Client: My target is a DUF3848 domain-containing protein from a Clostridiaceae bacterium, and my binder is an antibody Fv.

Target: MEEKIRQELYSKMEKELKDYKDSLKSKTPEEIMNSAYQLALKEEMICNFYPECLIYDIEDIKRLNKKSQPLQELYDDWMDSDMNINQLLEDNINDYFLKLKDEQEKKKNNRER

Starting design: VH: DVQLVESGGGLVQPGGSLRLSCTVSGIDVDDYHFTWVRQAPGKGLEYIGYIYDDGSADYADSVKGRFTISKDTSKNTVYLQMNSLRAEDTAVYYCARQEYKYLAFDLWGQGTLVTVSS VL: DIQMTQSPSTLSASVGDRVTITCQSSQNVSRGFSLSWYQQKPGKAPKLLIYWTSKLQSGVPSRFSGSGSGTEFTLTISSLQPDDFATYYCAGARIGEPWTFGQGTKLEIK

Predicted structure:
């Protein structure tokens, strides 16, 4: 019962993603490039809804399953939110700079020895 | 037990038509996605097309426009209608089920041979 | 569409050997890529061995394992048995896109 409901939502999302990808084939190269973020985000979001993925309560799955385009609903909500992917990028880039600084300091220490 | 059994293969002339059946038992044909995969003699596996649980279908470019996948819920059967057959369509044709939690083809039929020859 | 290229095309090995078969995707792939491995013996249908790159299908011996990411995926048999001489295929697809099979690797007795 619960497993079947999760399968129904995933199957709907899979077809939705296929239809979205197919819709891009008729667009201009500029339109396709402008769609890159939406495509990447939908591809990432659907992975949270694999039937074996039990992150979300069944009642939330049922609510989302009432939508005809659940991936679009999630994407639209993400774009309306104050979530900030730039902060995640900033943090990761800062971590990389710390790695470069450590490497540079190791080289200086080796030469001064 | 869950089984997929293909039937309807045989000898057909170029330009001819043939319909293959995949009879499904032990599960409901509406609960899973099904795929047709073919294998020419001595060759590898080739994806042909995919039927979704709602009855919509998608096809490989090599067969698009010539082949149609459908199903009949009352007979619990998936079909492959092949039109405008060519010699290169000679192959063993398999049907397979995609299990949602595996995202892979976990159940295959035994295959049915189609020979396209003058 | 993504192309899957297997290597080697043919592999000769002895019982007890460790063997590795490689499948390379034509593009770097993300989380939304399903990669699976199949075994096929002459005159028989393919049999699922590995799904989701590394997960062992029920009833498959634990000597089979899978790994990979990005562009390179591998199937490993840790200690080859007589029953393992067969042809092996990878198959992959991005979600919402057509499936593609590798061309196959024939594993032969040396």
């Amino acid at each position: 019962m619960e497993e079947k409901i999760r399968q129904e939502l995933y199957s709907k999302m899979e077809k939705e993603l296929k239809d979205y990808k197919d819709s891009l084939k008729s667009k201009t190269p500029e339109e396709i490039m402008n769609s890159a973020y939406q495509l990447a985000l939908k591809e990432e979001m659907i992975c949270n809804f694999y039937p074996e993925c039990l992150i979300y309560d069944i009642e939330d799955i049922k609510r989302l399953n009432k939508k005809s385009q659940p991936l679009q609903e999630l994407y639209d909500d993400w774009m309306d939110s104050d979530m900030n992917i730039n902060q995640l990028l900033e943090d990761n880039i800062n971590d990389y700079f710390l790695k470069l600084k450590d490497e540079q300091e190791k080289k200086k220490n080796n030469r001064e020895r | 037990d869950v089984q997929l059994v293909e039937s309807g293969g045989g000898l057909v002339q170029p330009g001819g038509s043939l319909r293959l059946s995949c009879t499904v038992s032990g599960i409901d044909v509406d609960d899973y996605h099904f795929t047709w995969v073919r294998q020419a003699p001595g060759k590898g596996l080739e994806y042909i097309g995919y039927i979704y649980d709602d009855g919509s279908a998608d096809y490989a470019d090599s067969v698009k426009g010539r082949f149609t996948i459908s199903k009949d819920t009352s007979k619990n059967t998936v079909y492959l209608q092949m039109n405008s057959l060519r010699a290169e369509d000679t192959a063993v044709y398999y049907c397979a089920r995609q299990e949602y939690k595996y995202l892979a083809f976990d159940l295959w039929g035994q295959g049915t041979l189609v020979t396209v020859s003058s | 569409d993504i192309q899957m290229t297997q290597s080697p095309s043919t592999l000769s090995a002895s019982v007890g050997d460790r063997v590795t078969i490689t499948c390379q995707s034509s593009q770097n792939v993300s989380r939304g890529f399903s990669l699976s491995w199949y075994q096929q013996k002459p005159g028989k249908a393919p049999k699922l061995l590995i799904y989701w790159t590394s997960k062992l299908q029920s009833g498959v011996p634990s000597r089979f394992s899978g790994s990979g990411s990005g562009t390179e995926f591998t199937l490993t048999i840790s200690s080859l048995q007589p029953d393992d001489f067969a042809t092996y295929y990878c198959a992959g697809a991005r979600i919402g896109e057509p499936w593609t099979f590798g061309q196959g690797t024939k594993l032969e007795i040396k």

How does this design sit on the target?

Consultant: The structures and binding outcomes here are all in silico predictions rather than measurements. H: and L: mark the binder's heavy and light chains, target residues have no prefix, and numbering is sequential along each chain.

The heavy chain lies along a target helix. H:Asp31 forms a salt bridge with Lys4, H:Tyr100 rests against Gln7 and Ser11, and H:Tyr52 covers Glu14, Lys15 and Lys18. L:Ile95 sits among Glu14, Leu17, Ile46 and Tyr50, a loop residue that also meets H:Leu103 and L:Trp52. Salt bridges join L:Arg31 to Glu44 and L:Glu97 to Lys21. Each variant is compared with the parent, meaning the best design so far.

Client: H:Asp53 in CDR-H2 hydrogen-bonds to Ser11, and H:Gln98 in CDR-H3 grazes Glu14. What does H:D53I/H:Q98F do to binding?

Consultant: Predicted binding becomes stronger, and this variant becomes the parent. H:Ile53 only brushes Ser11, and H:Phe98 has no consistent partner on the target. Elsewhere, H:Asp58 gains a salt bridge with Lys18, while H:His33 loses its hydrogen bond to Glu14. These contacts don't clearly explain the gain, and neither substitution can take the credit alone.

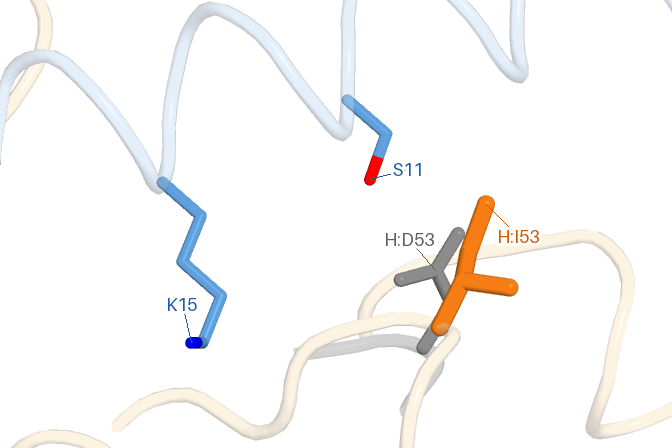
H:D53I beside Ser11 and Lys15, with the old side chain gray, the new one orange and target residues blue. These views use one predicted model apiece and draw its polar contacts as dashes; some don't hold up in repeat predictions, and the text doesn't count them.

Client: H:His33 in CDR-H1 now lies against Ser11 and hydrogen-bonds to it. True or false: with H:H33D, the binder no longer binds as well as the parent.

Consultant: False; it is predicted to bind better, so the substitution is carried forward. Aspartate keeps the Ser11 bond, despite sitting near the like-charged Glu14. H:Asp31 gains packing against Lys4 and a backbone hydrogen bond to Gln7, which H:Ile53 now meets too. The smaller side chain may let both loops settle closer to the helix.

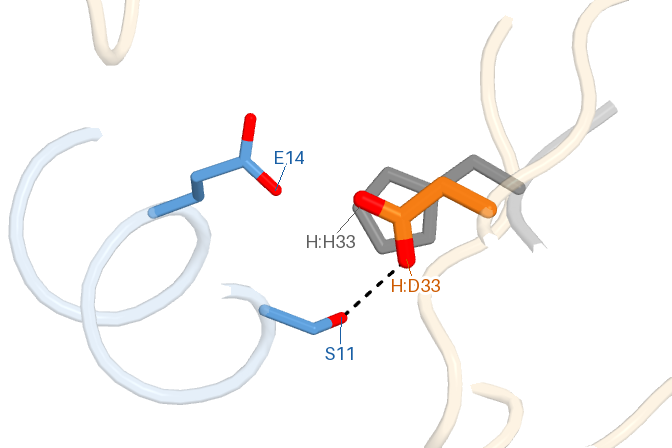
H:H33D with Ser11 and Glu14 of the target.

Client: H:Tyr50 and H:Phe98 lightly touch Glu14, while L:Gly96 in CDR-L3 skims Glu14, Leu17, Lys18 and Lys21. Predict how H:Y50D/H:F98L/L:G96Y affects complex formation.

Consultant: It is predicted to be strongly disfavoured, so the parent stays. No reliable bound arrangement emerges, leaving no new contacts to read. Tyrosine in place of glycine could crowd the helix, and another aspartate could repel Glu14, but the effects can't be separated.

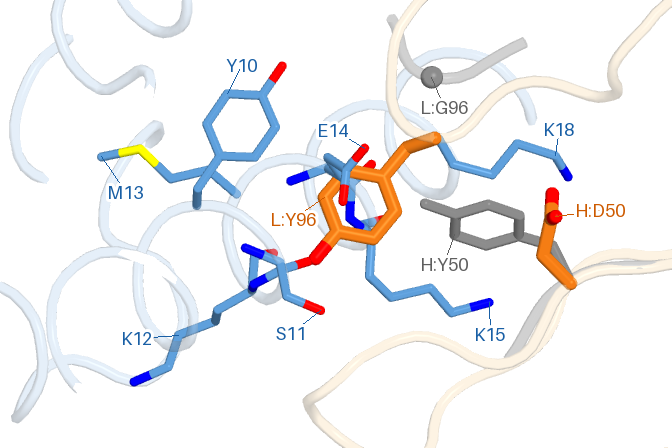
L:G96Y and H:Y50D overlaid on the parent's pose, with target residues including Glu14, Lys15 and Lys18.

Client: H:Tyr52 in CDR-H2 rests on Glu14 and Lys15. Is the binder worse after H:Y52Q?

Consultant: Yes, predicted binding is far worse, and the Fv has no dependable placement. The ring probably gives the carbon stretches of those long side chains a well-matched surface that glutamine cannot supply.

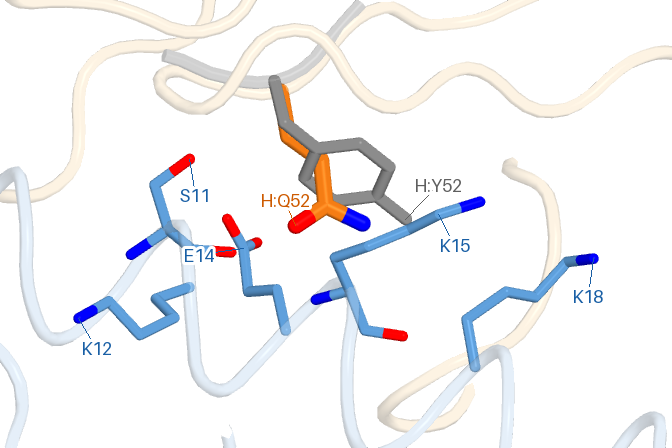
H:Y52Q overlaid on the parent's pose, near Glu14, Lys15 and Lys18.

Client: H:Glu99 grazes Gln7, and L:Pro98 has no lasting target contact. L:Ile95 meets Glu14, Leu17, Ile46 and Tyr50, with its backbone hydrogen-bonded to Lys21. What consequence does H:E99L/L:I95V/L:P98G have?

Consultant: Modelled binding strengthens, making this the new parent. L:Val95 trades Glu14 for Glu43 and keeps the other contacts. H:Leu99 just reaches Glu3 and Gln7, and L:Gly98 has no regular partner. Meanwhile, H:Tyr32 gains packing against Gln7, H:Phe98 against Tyr10 and H:Tyr100 against Arg6, although H:Lys101 leaves Glu52. Removing an acid and trimming CDR-L3 may improve the overall seating, but the gain belongs to the set.

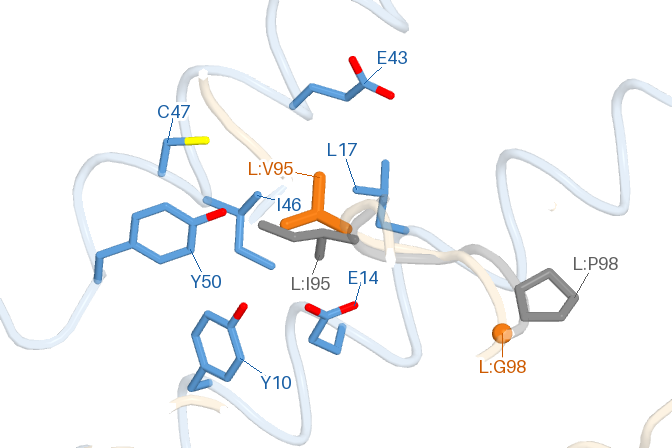
L:I95V and L:P98G, with target residues including Leu17, Glu43, Ile46 and Tyr50.

Client: H:Tyr32 touches Gln7, and H:Tyr52 covers Glu14 and Lys15. L:Arg31 in CDR-L1 pairs with Glu44 and lies against Cys47, hydrogen-bonding to its backbone. True or false: H:Y32N/H:Y52E/L:R31W binds less well than the parent.

Consultant: True, far less well in the prediction, which finds no convincing complex. Two rings and a salt-bridging arginine go at once, and an acid arrives beside Glu14. Any of these could contribute.

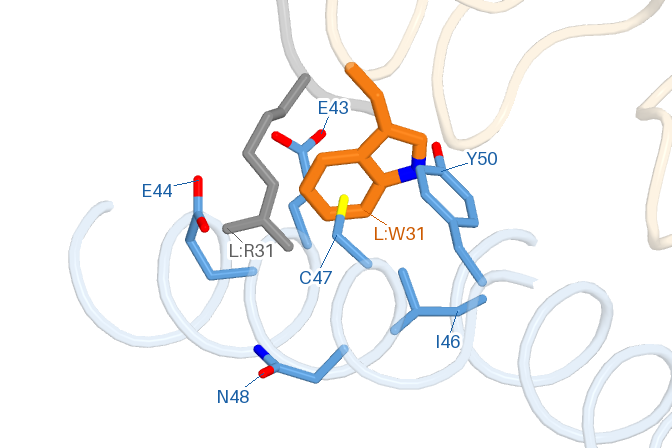
L:R31W superimposed on the parent's pose, near Glu44, Cys47 and Asn48.

Client: H:Asp33 bonds to Ser11, H:Tyr52 lies over Glu14 and Lys15, and H:Phe98 meets Tyr10. What do you expect for complex formation with H:D33Y/H:Y52K/H:F98M?

Consultant: It is predicted to be heavily disfavoured, with no settled binding geometry. Tyrosine may be too bulky at H:33, lysine may be repelled by Lys15, and methionine lacks a flat face for Tyr10. Their shares of the loss are unknown.

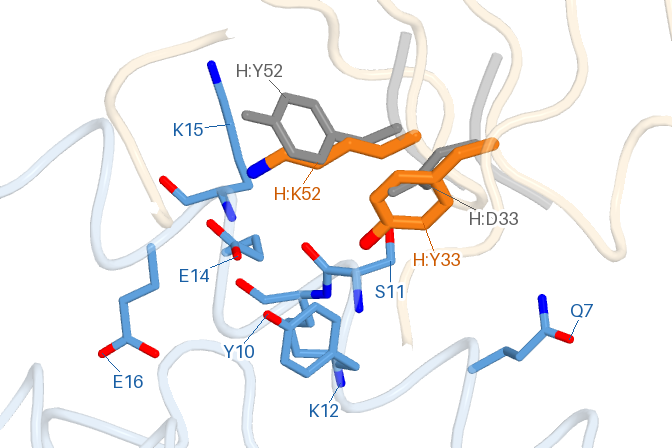
H:Y52K and H:D33Y placed on the parent's pose, near Ser11, Glu14 and Lys15.

Client: H:Ser56 touches Lys15, L:Arg31 holds Glu44 and Cys47, and the L:Gly96 backbone now hydrogen-bonds to Glu14. Does H:S56G/L:R31P/L:G96P make a worse binder?

Consultant: Yes, it is expected to bind much worse, and its position on the target is uncertain. Proline restricts the backbone and has no amide hydrogen to donate, so it could distort both light-chain loops and break the Glu14 bond, though no substitution is isolated here.

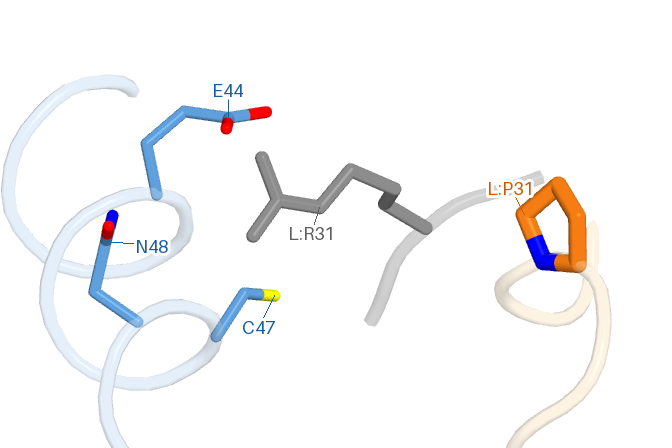
L:R31P set on the parent's pose, beside Glu44, Cys47 and Asn48.

Client: H:Tyr52 covers Glu14 and Lys15, and H:Ile53 fits against Gln7, Glu8 and Ser11. L:Val95 sits among Leu17, Glu43, Ile46 and Tyr50. How does binding respond to H:Y52W/H:I53S/L:V95I?

Consultant: Computed binding becomes much weaker, without a trustworthy structure for the complex. Tryptophan may be too large, or serine too small. Isoleucine is accommodated at L:95 in earlier designs, so I wouldn't single it out.

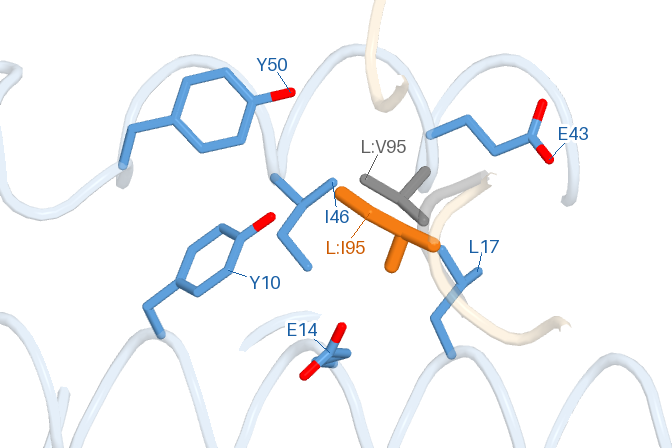
L:V95I among Leu17, Glu43, Ile46 and Tyr50.

Client: H:Tyr32 meets Gln7, H:Tyr52 rests on Glu14 and Lys15, and L:Arg94 pairs with Glu43 near the like-charged Lys21. True or false: H:Y32V/H:Y52I/L:R94S falls short of the parent.

Consultant: True, predicted binding drops sharply, with no credible bound structure. Branched aliphatic side chains may be poor stand-ins for the rings, and serine cannot keep the salt bridge. Which matters most is unclear.

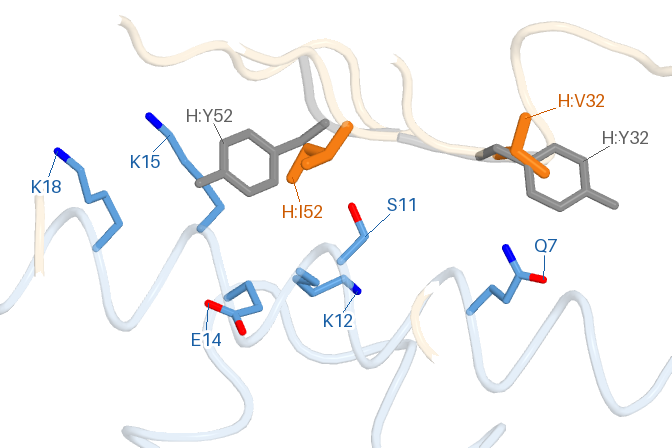
H:Y52I and H:Y32V overlaid on the parent's pose, near Gln7, Glu14 and Lys15.

Client: H:Asp58 pairs with Lys15 and touches Lys18, close to the acidic Asp19 and Asp22. H:Tyr100 contacts Arg6, Gln7, Tyr10, Tyr50 and Pro51, and hydrogen-bonds to the Phe49 backbone. Predict the effect of H:D58Q/H:Y100L on complex formation.

Consultant: It is predicted to be strongly disfavoured, and no clear arrangement remains. Leucine has neither the reach nor the hydroxyl with which tyrosine spans helix and loop. Glutamine might ease repulsion from the acids, but it gives up the salt bridge. Either loss could matter.

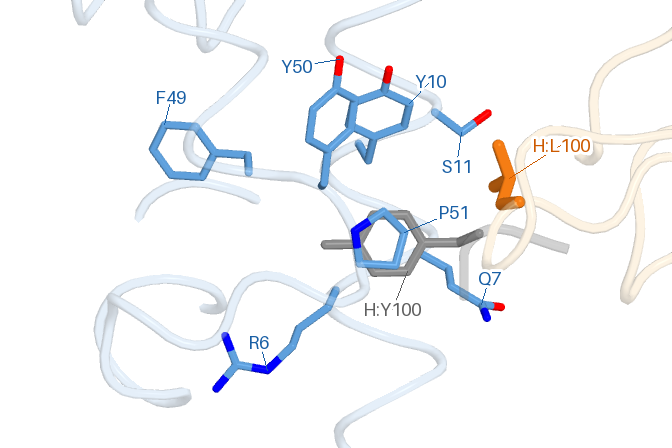
H:Y100L with target residues including Arg6, Tyr10, Phe49 and Tyr50.

Client: H:Ile53 lies against Gln7, Glu8 and Ser11, with a backbone hydrogen bond to Ser11. Is the binder worse after H:I53L?

Consultant: Yes, it is predicted to bind far worse. Leucine touches the same residues but loses the backbone bond. H:Asp31 loses its Lys4 packing and Gln7 bond, and H:Tyr32 leaves Gln7. New contacts, including hydrogen bonds from H:Tyr100 to Ser11 and L:Arg31 to Asn48, apparently don't compensate. Moving the side chain's branch may nudge the neighbouring CDR-H1 off the helix.

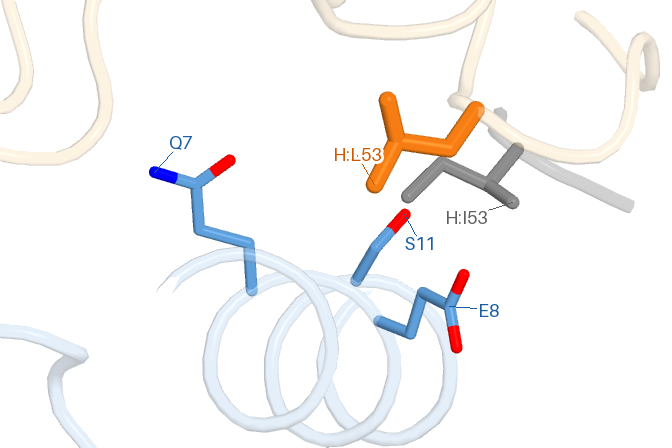
H:I53L beside Gln7, Glu8 and Ser11.

Client: H:Phe98 rests against Tyr10. What consequence does H:F98Q, a return to the starting residue, have?

Consultant: Modelled binding becomes much weaker. Glutamine only grazes Glu14, H:Tyr100 loses Tyr50, and L:Arg94 and L:Val95 lose their hold on Glu43. The phenyl ring seems to help seat both CDR-H3 and CDR-L3.

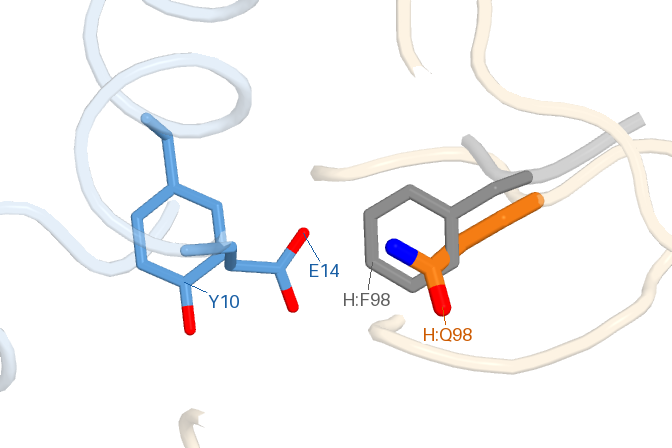
H:F98Q with Tyr10 and Glu14.

Client: H:Ile53 meets Gln7, Glu8 and Ser11, while L:Val95 contacts Leu17, Glu43, Ile46 and Tyr50. True or false: H:I53Y/L:V95I no longer binds as well as the parent.

Consultant: True, it is expected to bind far less well, and no reliable complex emerges. Tyrosine could overfill the space at H:53, although the extra carbon at L:95 may contribute too.

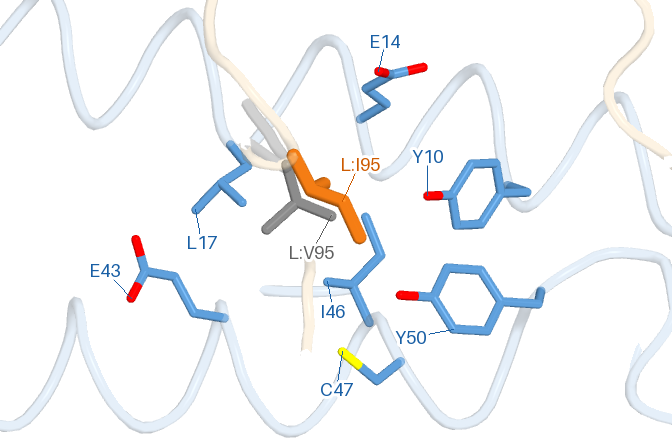
L:V95I with target residues including Leu17, Glu43, Ile46 and Tyr50.

Client: L:Gly96 hydrogen-bonds to Glu14 through its backbone. How does L:G96M affect complex formation?

Consultant: It is predicted to be heavily disfavoured, leaving the Fv's placement unresolved. There may be no room for a side chain against the helix, or the loop may need a backbone shape that suits glycine.

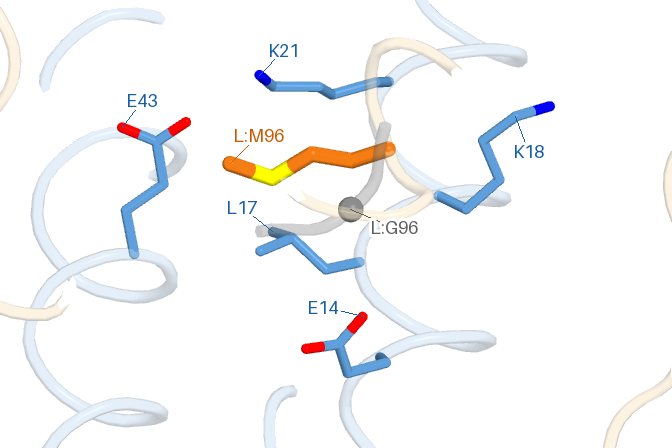
L:G96M near Glu14, Leu17, Lys18 and Lys21.

Client: Back at H:Phe98 and its contact with Tyr10, is the binder worse after H:F98L alone?

Consultant: Yes, computed binding is far worse. Leucine makes no lasting target contact, H:Tyr100 loses its Arg6 packing and Phe49 backbone bond, and H:Tyr32 leaves Gln7. Hydrophobicity alone seems insufficient, and the ring's size and flatness probably matter.

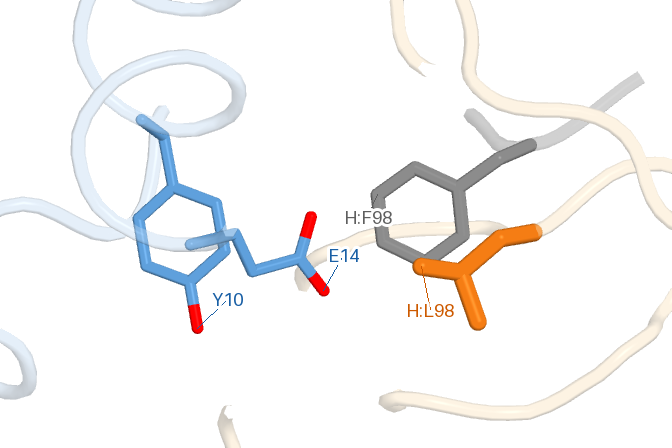
H:F98L with Tyr10 and Glu14.

Client: Which design is best overall?

Consultant: The one carrying H:H33D/H:D53I/H:Q98F/H:E99L/L:I95V/L:P98G. It is predicted to bind far better than the starting design, with a confidently modelled interface.

Final design: VH: DVQLVESGGGLVQPGGSLRLSCTVSGIDVDDYDFTWVRQAPGKGLEYIGYIYIDGSADYADSVKGRFTISKDTSKNTVYLQMNSLRAEDTAVYYCARFLYKYLAFDLWGQGTLVTVSS VL: DIQMTQSPSTLSASVGDRVTITCQSSQNVSRGFSLSWYQQKPGKAPKLLIYWTSKLQSGVPSRFSGSGSGTEFTLTISSLQPDDFATYYCAGARVGEGWTFGQGTKLEIK

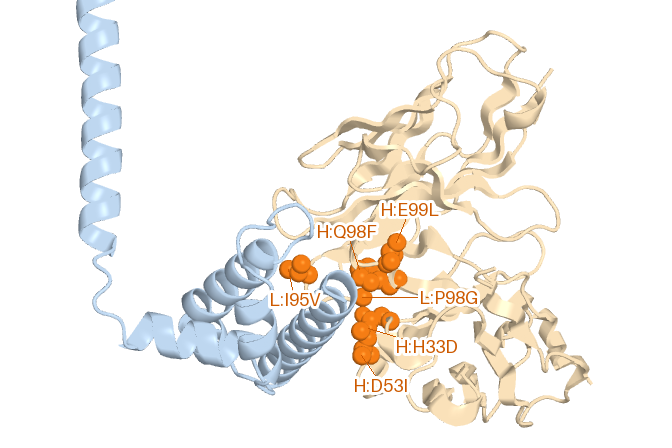
The whole final complex, with the target pale blue, the binder pale orange and side chains that differ from the start as orange spheres.

Client: So what does this target want from a binder?

Consultant: The predictions favour a close fit along the helix from Lys4 to Lys21 and around Tyr50. Single substitutions give the clearest lessons: tyrosine at H:52 over Glu14 and Lys15, isoleucine rather than leucine at H:53, phenylalanine at H:98 against Tyr10, aspartate rather than histidine at H:33 beside Ser11, and glycine at L:96.

The modelled contacts also support H:Tyr100 spanning helix and loop, a compact hydrophobic residue at L:95, and complementary charges: arginines at L:31 and L:94 for Glu44 and Glu43, and acids at H:31, H:58 and L:97 for Lys4, Lys15 and Lys21. These are less certain, since none is changed alone.

The predictions argue against replacing the rings at H:52 and H:98, adding bulk at L:96, or assuming that a similar side chain will fit at H:53.